# Editing a minibinder against phosphoribosylglycinamide formyltransferase

The target was phosphoribosylglycinamide formyltransferase from Bacillota.

Target sequence: MTQAKKRVAIFASGTGSNFQALADDDRLKEVMTISKLVCDKPGAPVVAKAQSRGIDCFVFSPKEYASKAEFEAAILEAIEPVDLIILAGYMRIVSPYLLEHYKGPMINLHPSLLPKYKGVDAIGQAYRAGDSEIGISVHYVNEELDSGQVIAQASLQHPRDESLEDLTQRIHDLEHELLPQVVYQLLTQA

Starting binder sequence: MTLDEATQEVMNALYIRFYNDPSLGIDLQSIERLSEDEGQFVVEDESGNLIRVKVSLEIVERGRR

Folding the sequences together gives this model.
């Protein structure tokens, strides 16, 4: 009851549906403060979602920096010390600079049952492969694309006649359930 | 390797390049897989132009069976 809330930074590039799921979760509100949304797309809808909730934003344009290390240094300054970084629809690969200079845990949500379907369009990859079980993974971030230790997975059964559009929506709904649960567990474990 | 798999490998390689090298002077805006053998990216250059990068693979000669 008297323990201070954990500080969390969320990185996102787009619509921010996972940001919204995290920000609006009643259990998470009791254990964390979202101290910063980091967004690499100035016009992305996630920025408005953060602003409407009174959450501070660091919004930047990568092309205005000479290197990834330079904008990652700016990110680190803007977020100040946080207990957890969450990549939730952040489309950039994190460089060694950020991994070396941030000493806490960093997690990512990838829409496949890792190690299957690393890379772009993971839901589409599983769909085109004809998989009957399709899912998502939350994992720690390291220097390799989609390769850190898996923390949790969830899956659903994909019937043959389901469209890619319907599958994608069900996968996003599954993401909105799993990610807040994993974050809660990480922030409350002794 | 199928055309789907080859197209995926090319799309992944371009994604890594476009997102991870600011020196290219482009900012990746969107990625779309169109079919088993086609995909595209939209990028913004330093002048603000939106450029479509089309990816299309085809078998020009089949291997012997």
């Amino acid at each position: 009851m008297t323990q201070a809330k954990k500080r969390v930074a969320i990185f996102a590039s787009g619509t921010g549906s996972n940001f919204q799921a995290l920000a609006d979760d009643d259990r998470l509100k009791e254990v964390m403060t979202i101290s910063k949304l980091v967004c690499d797309k100035p016009g992305a809808p996630v920025v408005a979602k953060a602003q409407s909730r009174g959450i501070d934003c660091f919004v930047f344009s990568p092309k205005e920096y000479a290197s990834k290390a330079e904008f990652e240094a700016a990110i680190l300054e803007a977020i100040e010390p946080v207990d957890l970084i969450i990549l939730a629809g952040y489309m950039r690969i994190v460089s060694p600079y950020l991994l070396e200079h941030y000493k806490g845990p960093m997690i990512n949500l990838h829409p496949s049952l890792l190690p299957k379907y690393k890379g772009v369009d993971a839901i589409g990859q599983a769909y085109r492969a004809g998989d009957s079980e399709i899912g998502i993974s939350v994992h720690y971030v390291n220097e390799e694309l989609d390769s850190g230790q898996v923390i949790a997975q969830a899956s659903l059964q994909h019937p043959r006649d389901e469209s890619l559009e319907d599958l994608t929506q069900r996968i996003h709904d599954l993401e909105h359930e799993l990610l807040p649960q994993v974050v809660y567990q990480l922030l409350t474990q002794a | 390797m199928t055309l789907d798999e080859a197209t995926q490998e090319v799309m992944n390689a371009l994604y890594i390049r476009f997102y991870n090298d600011p020196s290219l002077g482009i900012d990746l805006q969107s990625i779309e897989r169109l079919s088993e053998d086609e995909g595209q990216f939209v990028v913004e250059d330093e002048s603000g132009n939106l450029i479509r990068v089309k990816v299309s693979l085809e078998i020009v000669e089949r291997g012997r069976r």

All structures and binding changes here were predicted by a computational model, not measured.

## The binder's loop and first strand

The p.Pro22Ser and p.Asp27Ser variant was predicted to bind less strongly than the starting design, which remained the template, the best design so far. The binder's Pro22, in the loop, had rested against target Ser67, while its Asp27, on the first strand, formed salt bridges with target Lys41 and Arg92. The variant could not be placed reliably, so the serines' contacts were unknown.

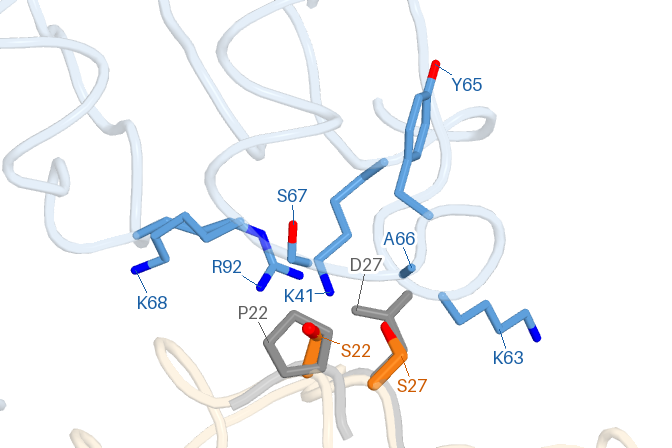
Edits p.Pro22Ser and p.Asp27Ser overlaid on the earlier pose near target Lys41, Ser67 and Arg92, with old side chains gray, new ones orange and target residues blue. The close-ups each come from a single predicted structure, whose polar contacts are dashed; the text follows the consensus of the predictions, so the two can differ.

With p.Tyr19Asn, the binder was predicted to bind the target far better. This loop tyrosine had lain against target Met91 and Arg92, its backbone hydrogen bonding to Arg92. Asparagine instead hydrogen bonded to the backbone of target Met91 and Ile93, engaged target Lys68 through both side chain and backbone, and nestled against Arg92 and Ile93. A short amide apparently suited this exposed backbone better than a bulky ring.

Elsewhere, binder Leu28 gained contacts with target Met91 and Arg92, and binder Tyr15 reached target Leu145, while binder Gln8 and Asn20 lost contacts with target Arg128 and Ile93, respectively. This variant became the template.

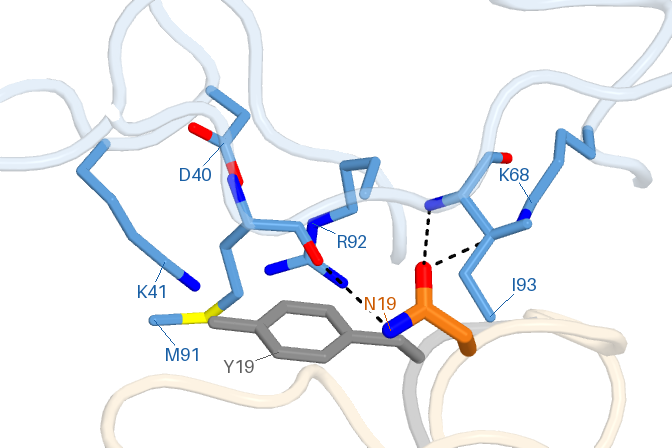
Edit p.Tyr19Asn beside target Lys68, Met91, Arg92 and Ile93.

## The patches around target Arg128 and Met91

The predicted effect of p.Asp4Leu with p.Arg33Asn, judged against the template, was a reduction in binding. On the binder's first helix, Leu4 could not replace the salt bridge from Asp4 to target Arg128. On its first strand, Arg33 had leaned on target Asp121 and Arg128, whereas Asn33 only grazed Asp121. Either loss could have mattered, and neither edit was kept.

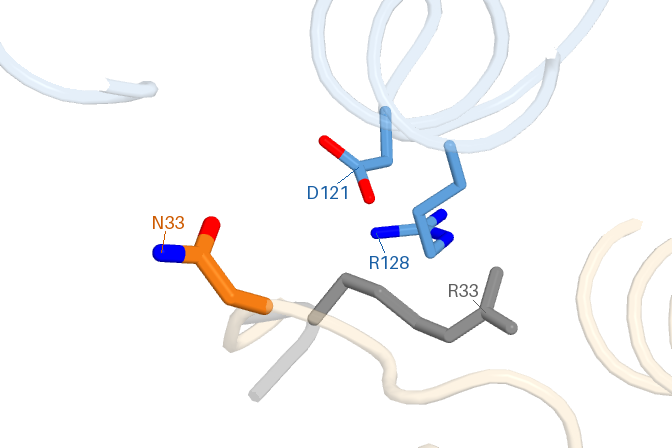
Edit p.Arg33Asn beside target Asp121 and Arg128.

For p.Arg33Thr alone, the computation gave weaker binding. Threonine still touched target Asp121 and Arg128, added a hydrogen bond to Asp121 and removed a positive charge from beside Arg128. These changes looked favorable, so the contacts did not explain the result. The template kept Arg33.

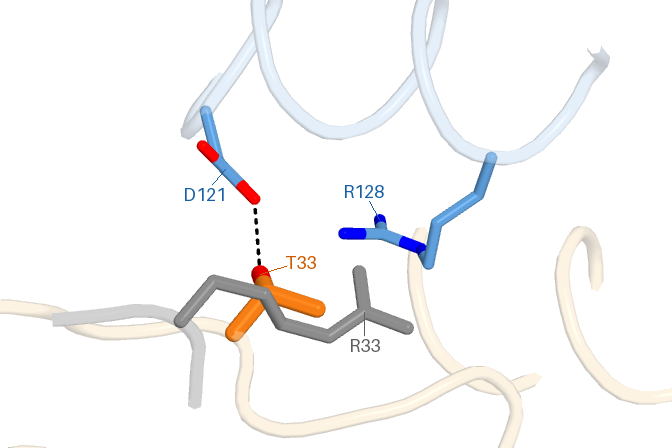
Edit p.Arg33Thr beside target Asp121 and Arg128.

After p.Asn19Gln and p.Gln29Asn, the binder was expected to bind more loosely. Its Gln19 preserved most of the asparagine's contacts but lost the hydrogen bond to the backbone of target Met91, perhaps because the extra methylene displaced the amide. On the binder's first strand, Gln29 had rested on target Lys41, while the shorter Asn29 merely brushed Lys41 and Met91. Both edits were dropped.

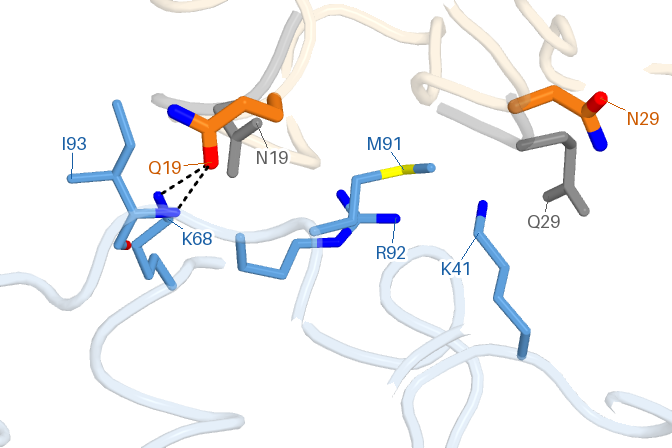
Edits p.Asn19Gln and p.Gln29Asn among target Lys41, Lys68, Met91, Arg92 and Ile93.

The p.Arg33Ser and p.Asp45Thr variant was predicted to bind less strongly, leaving the template unchanged. Binder Ser33 hydrogen bonded to target Asp121 but no longer reached target Arg128. Position 45, on the binder's second strand, hardly met target Lys63 with either residue. Every shorter replacement for binder Arg33 had accompanied a setback, suggesting that its length or charge was useful.

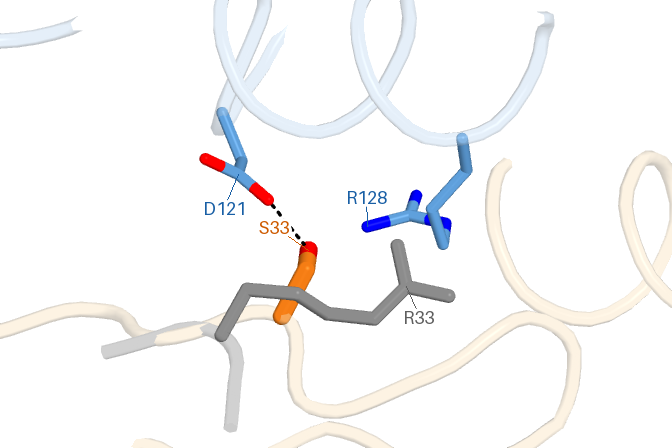
Edit p.Arg33Ser beside target Asp121 and Arg128.

## The binder's first helix and position 28

With p.Asn12Leu and p.Asn20Asp, the binder was predicted to bind about the same. Its Leu12 gave up a hydrogen bond to the backbone of target Val120 for glancing contacts with Gly119, Val120 and Leu145. Binder position 20 only skimmed target Lys68 before and after. Binder Tyr15 and Ile31 also lost their respective contacts with target Leu145 and Val120. Why these losses cost so little was unclear, and the template stayed as it was.

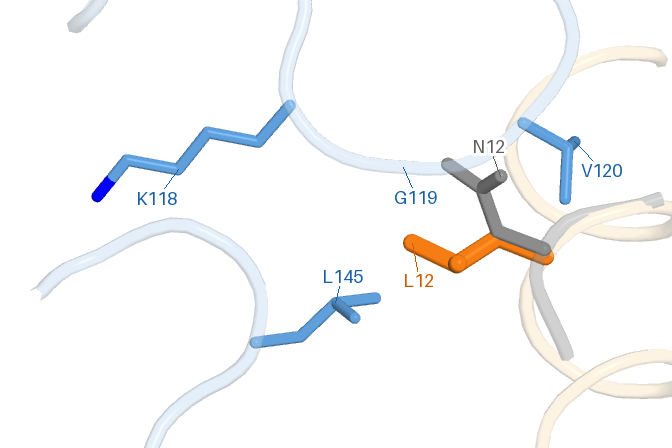
Edit p.Asn12Leu near target Gly119, Val120 and Leu145.

The modelled effect of p.Tyr15Ile with p.Leu28Ser was a large reduction in binding. The binder's helical Tyr15 had covered target Ile93, Val120 and Leu145 and hydrogen bonded to the backbone of Met91. Its Leu28, on the first strand, had pressed against target Met91 while making backbone hydrogen bonds to target Lys41 and Arg92. No dependable pose emerged, so lost hydrophobic packing was only a plausible cause. Both edits were discarded.

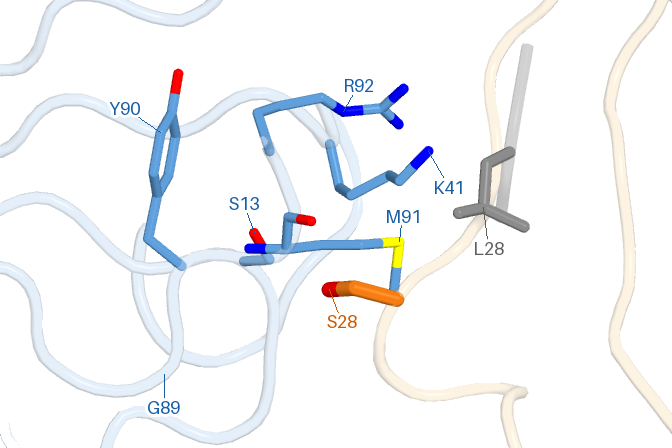
Edit p.Leu28Ser overlaid on the earlier pose near target Lys41, Met91 and Arg92.

For p.Ile16Met, the computation gave essentially unaltered binding. Both side chains reached from the binder's helix to target Ile93, suggesting that a branched or a flexible hydrophobic residue could serve. The template retained Ile16.

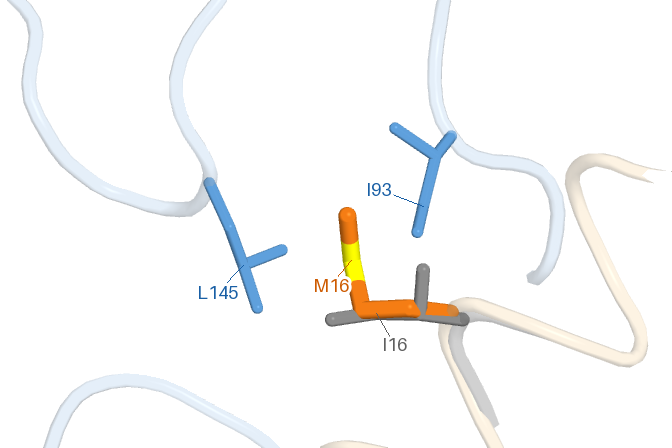
Edit p.Ile16Met near target Ile93 and Leu145.

After p.Leu28Lys, the binder was expected to bind far more loosely. The model found no trustworthy placement, and the template kept Leu28. Lysine would have replaced a nonpolar contact with target Met91 by a positive charge near target Lys41 and Arg92. Together with the serine variant, this single edit suggested that the site needed a hydrophobic side chain.

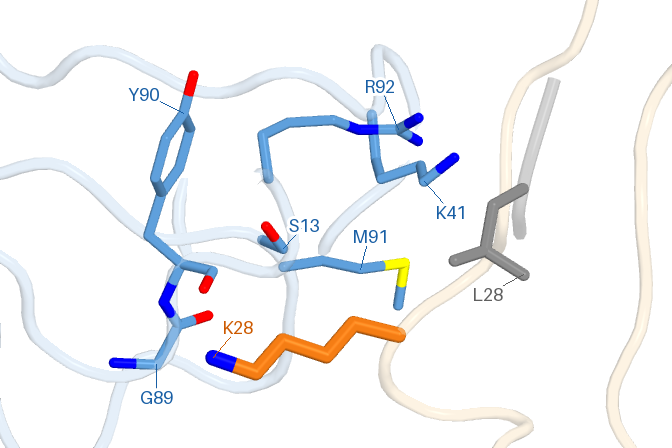
Edit p.Leu28Lys overlaid on the earlier pose near target Lys41, Met91 and Arg92.

## Target Pro62 to Phe71 and the neighboring surface

The p.Tyr15Phe and p.Pro22Phe variant was predicted to bind more strongly, and it became the template. Lacking the hydroxyl, binder Phe15 lost the hydrogen bond to target Met91; it stayed against Ile93 and Val120, though not Leu145. Where binder Pro22 had touched only target Ser67, Phe22 spread across Pro62, Ser67, Lys68 and Phe71. That broader packing may have driven the gain, but neither edit was tested alone.

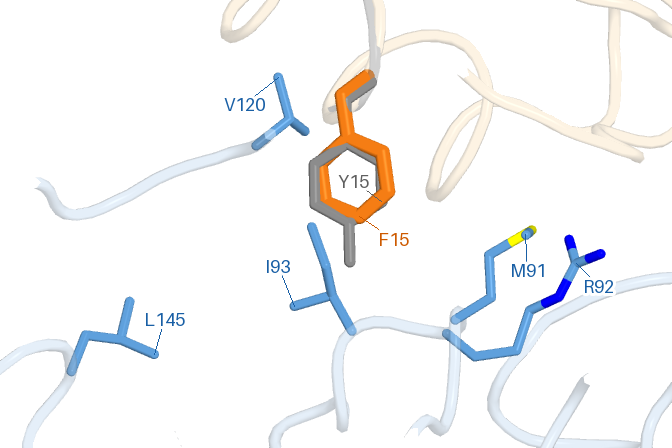
Edit p.Tyr15Phe among target Met91, Ile93, Val120 and Leu145.

With p.Phe22Met and p.Gln29Asn, the binder was expected to bind about as well as the template. Its Met22 held on to target Ser67 and Phe71 but not Pro62 or Lys68, and its Asn29 again loosened the contact with target Lys41. Reaching Phe71 with a sizeable nonpolar group may have been enough. The result also pointed to p.Asn19Gln as the likelier liability in the earlier pairing with p.Gln29Asn. Neither edit was carried forward.

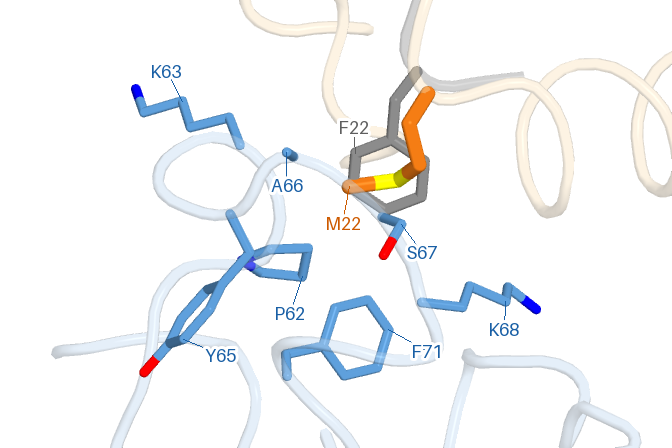
Edit p.Phe22Met beside target Pro62, Ser67, Lys68 and Phe71.

The predicted effect of p.Asn19Ser was a reduction in binding. Serine kept the backbone hydrogen bond to target Lys68 and still touched Ile93, but lost the side-chain hydrogen bonds and the contact with target Arg92. A new contact between binder Ile16 and target Leu145 evidently did not compensate. Serine seemed too short where glutamine had seemed too long, and the template kept Asn19.

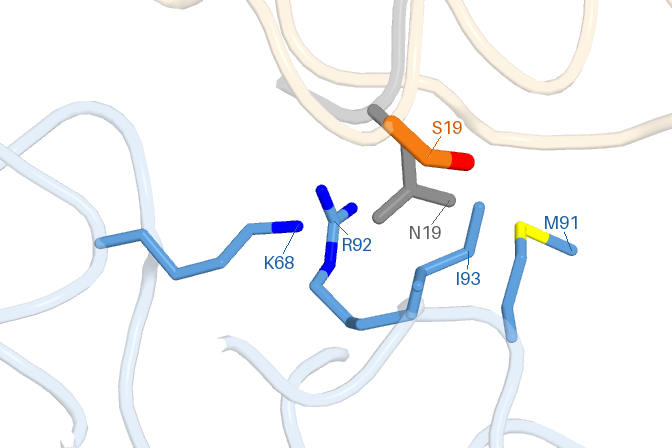
Edit p.Asn19Ser beside target Lys68, Met91, Arg92 and Ile93.

For p.Asn20Asp with p.Asp27Trp, the computation gave tighter binding, and both edits entered the template. Binder Trp27 surrendered the salt bridges to target Lys41 and Arg92 while still lying against Pro62 and Lys63. Binder position 20 traded a hydrogen bond to target Lys68 for packing and a salt bridge with Arg92. The edits may have cooperated, with one aspartate taking over from the other, since binder Asp20 had made no such bridge while Asp27 was present.

The backbone hydrogen bond to target Lys41 also moved from binder Leu28 to Gln29. Binder Phe22 reached target Tyr65, and binder Ile31 left target Val120.

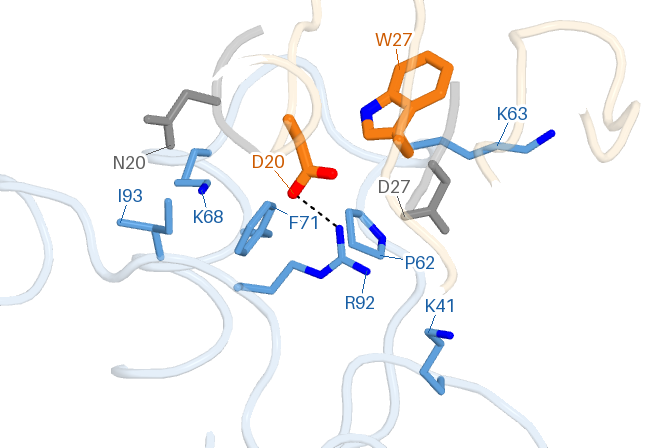
Edits p.Asn20Asp and p.Asp27Trp among target Lys41, Pro62, Lys63, Lys68 and Arg92.

After p.Gln8Val and p.Trp27Asp, the binder was expected to bind more loosely. Its Val8 still touched target Gln125 but lost the hydrogen bond to the backbone of Val120. The restored binder Asp27 recovered its salt bridges, while binder Asp20 lost hold of target Arg92, consistent with the aspartates competing. Binder Phe22 also left target Tyr65. A regained hydrogen bond from binder Leu28 to target Lys41 and a salt bridge from binder Arg33 to target Asp121 apparently fell short of compensating. Neither edit was kept.

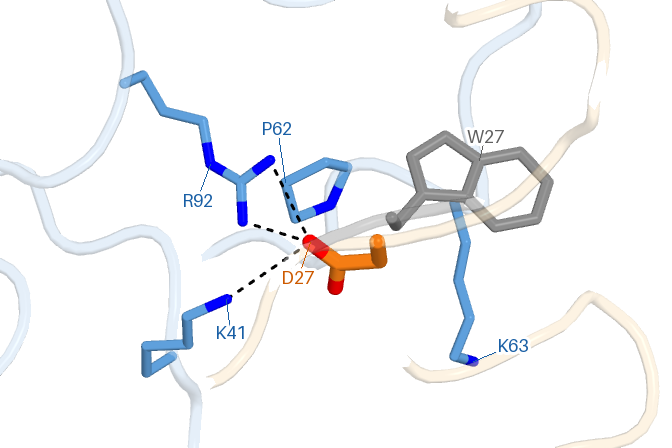
Edit p.Trp27Asp beside target Lys41, Pro62, Lys63 and Arg92.

## The whole interface

The best design carried p.Tyr15Phe, p.Tyr19Asn, p.Asn20Asp, p.Pro22Phe and p.Asp27Trp. It was predicted to bind far better than the starting design, with a confidently modelled interface.

Final binder sequence: MTLDEATQEVMNALFIRFNDDFSLGIWLQSIERLSEDEGQFVVEDESGNLIRVKVSLEIVERGRR

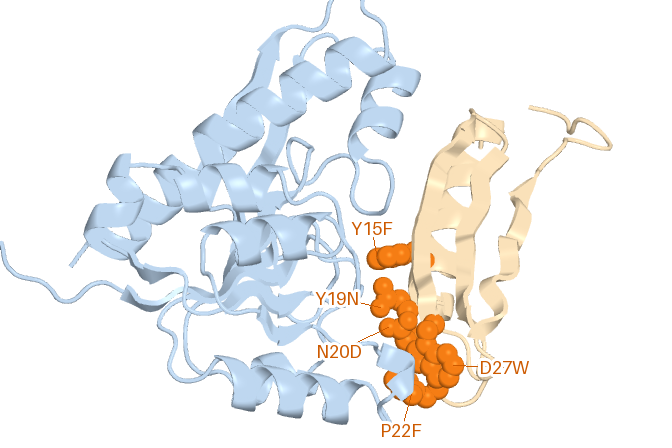
The final complex, with the target pale blue, the binder pale orange and side chains that differ from the start as orange spheres.

The predictions favored, most clearly, asparagine at binder position 19 to hydrogen bond with the backbone of target Met91 and Ile93, and leucine at binder position 28 against Met91. They also preferred binder Arg33, despite the like charge of target Arg128. On the less direct evidence of paired edits, they favored an aromatic ring at binder position 15 over target Ile93 and Val120, a large nonpolar residue at position 22 reaching target Phe71, and binder Asp20 bridging to target Arg92 while binder Trp27 covered target Pro62 and Lys63. The polar contacts of binder Asp4 and Gln8 appeared worth keeping.

The predictions argued against a polar or positive residue at binder position 28, a longer or shorter substitute for its Asn19, and small polar replacements for its Arg33.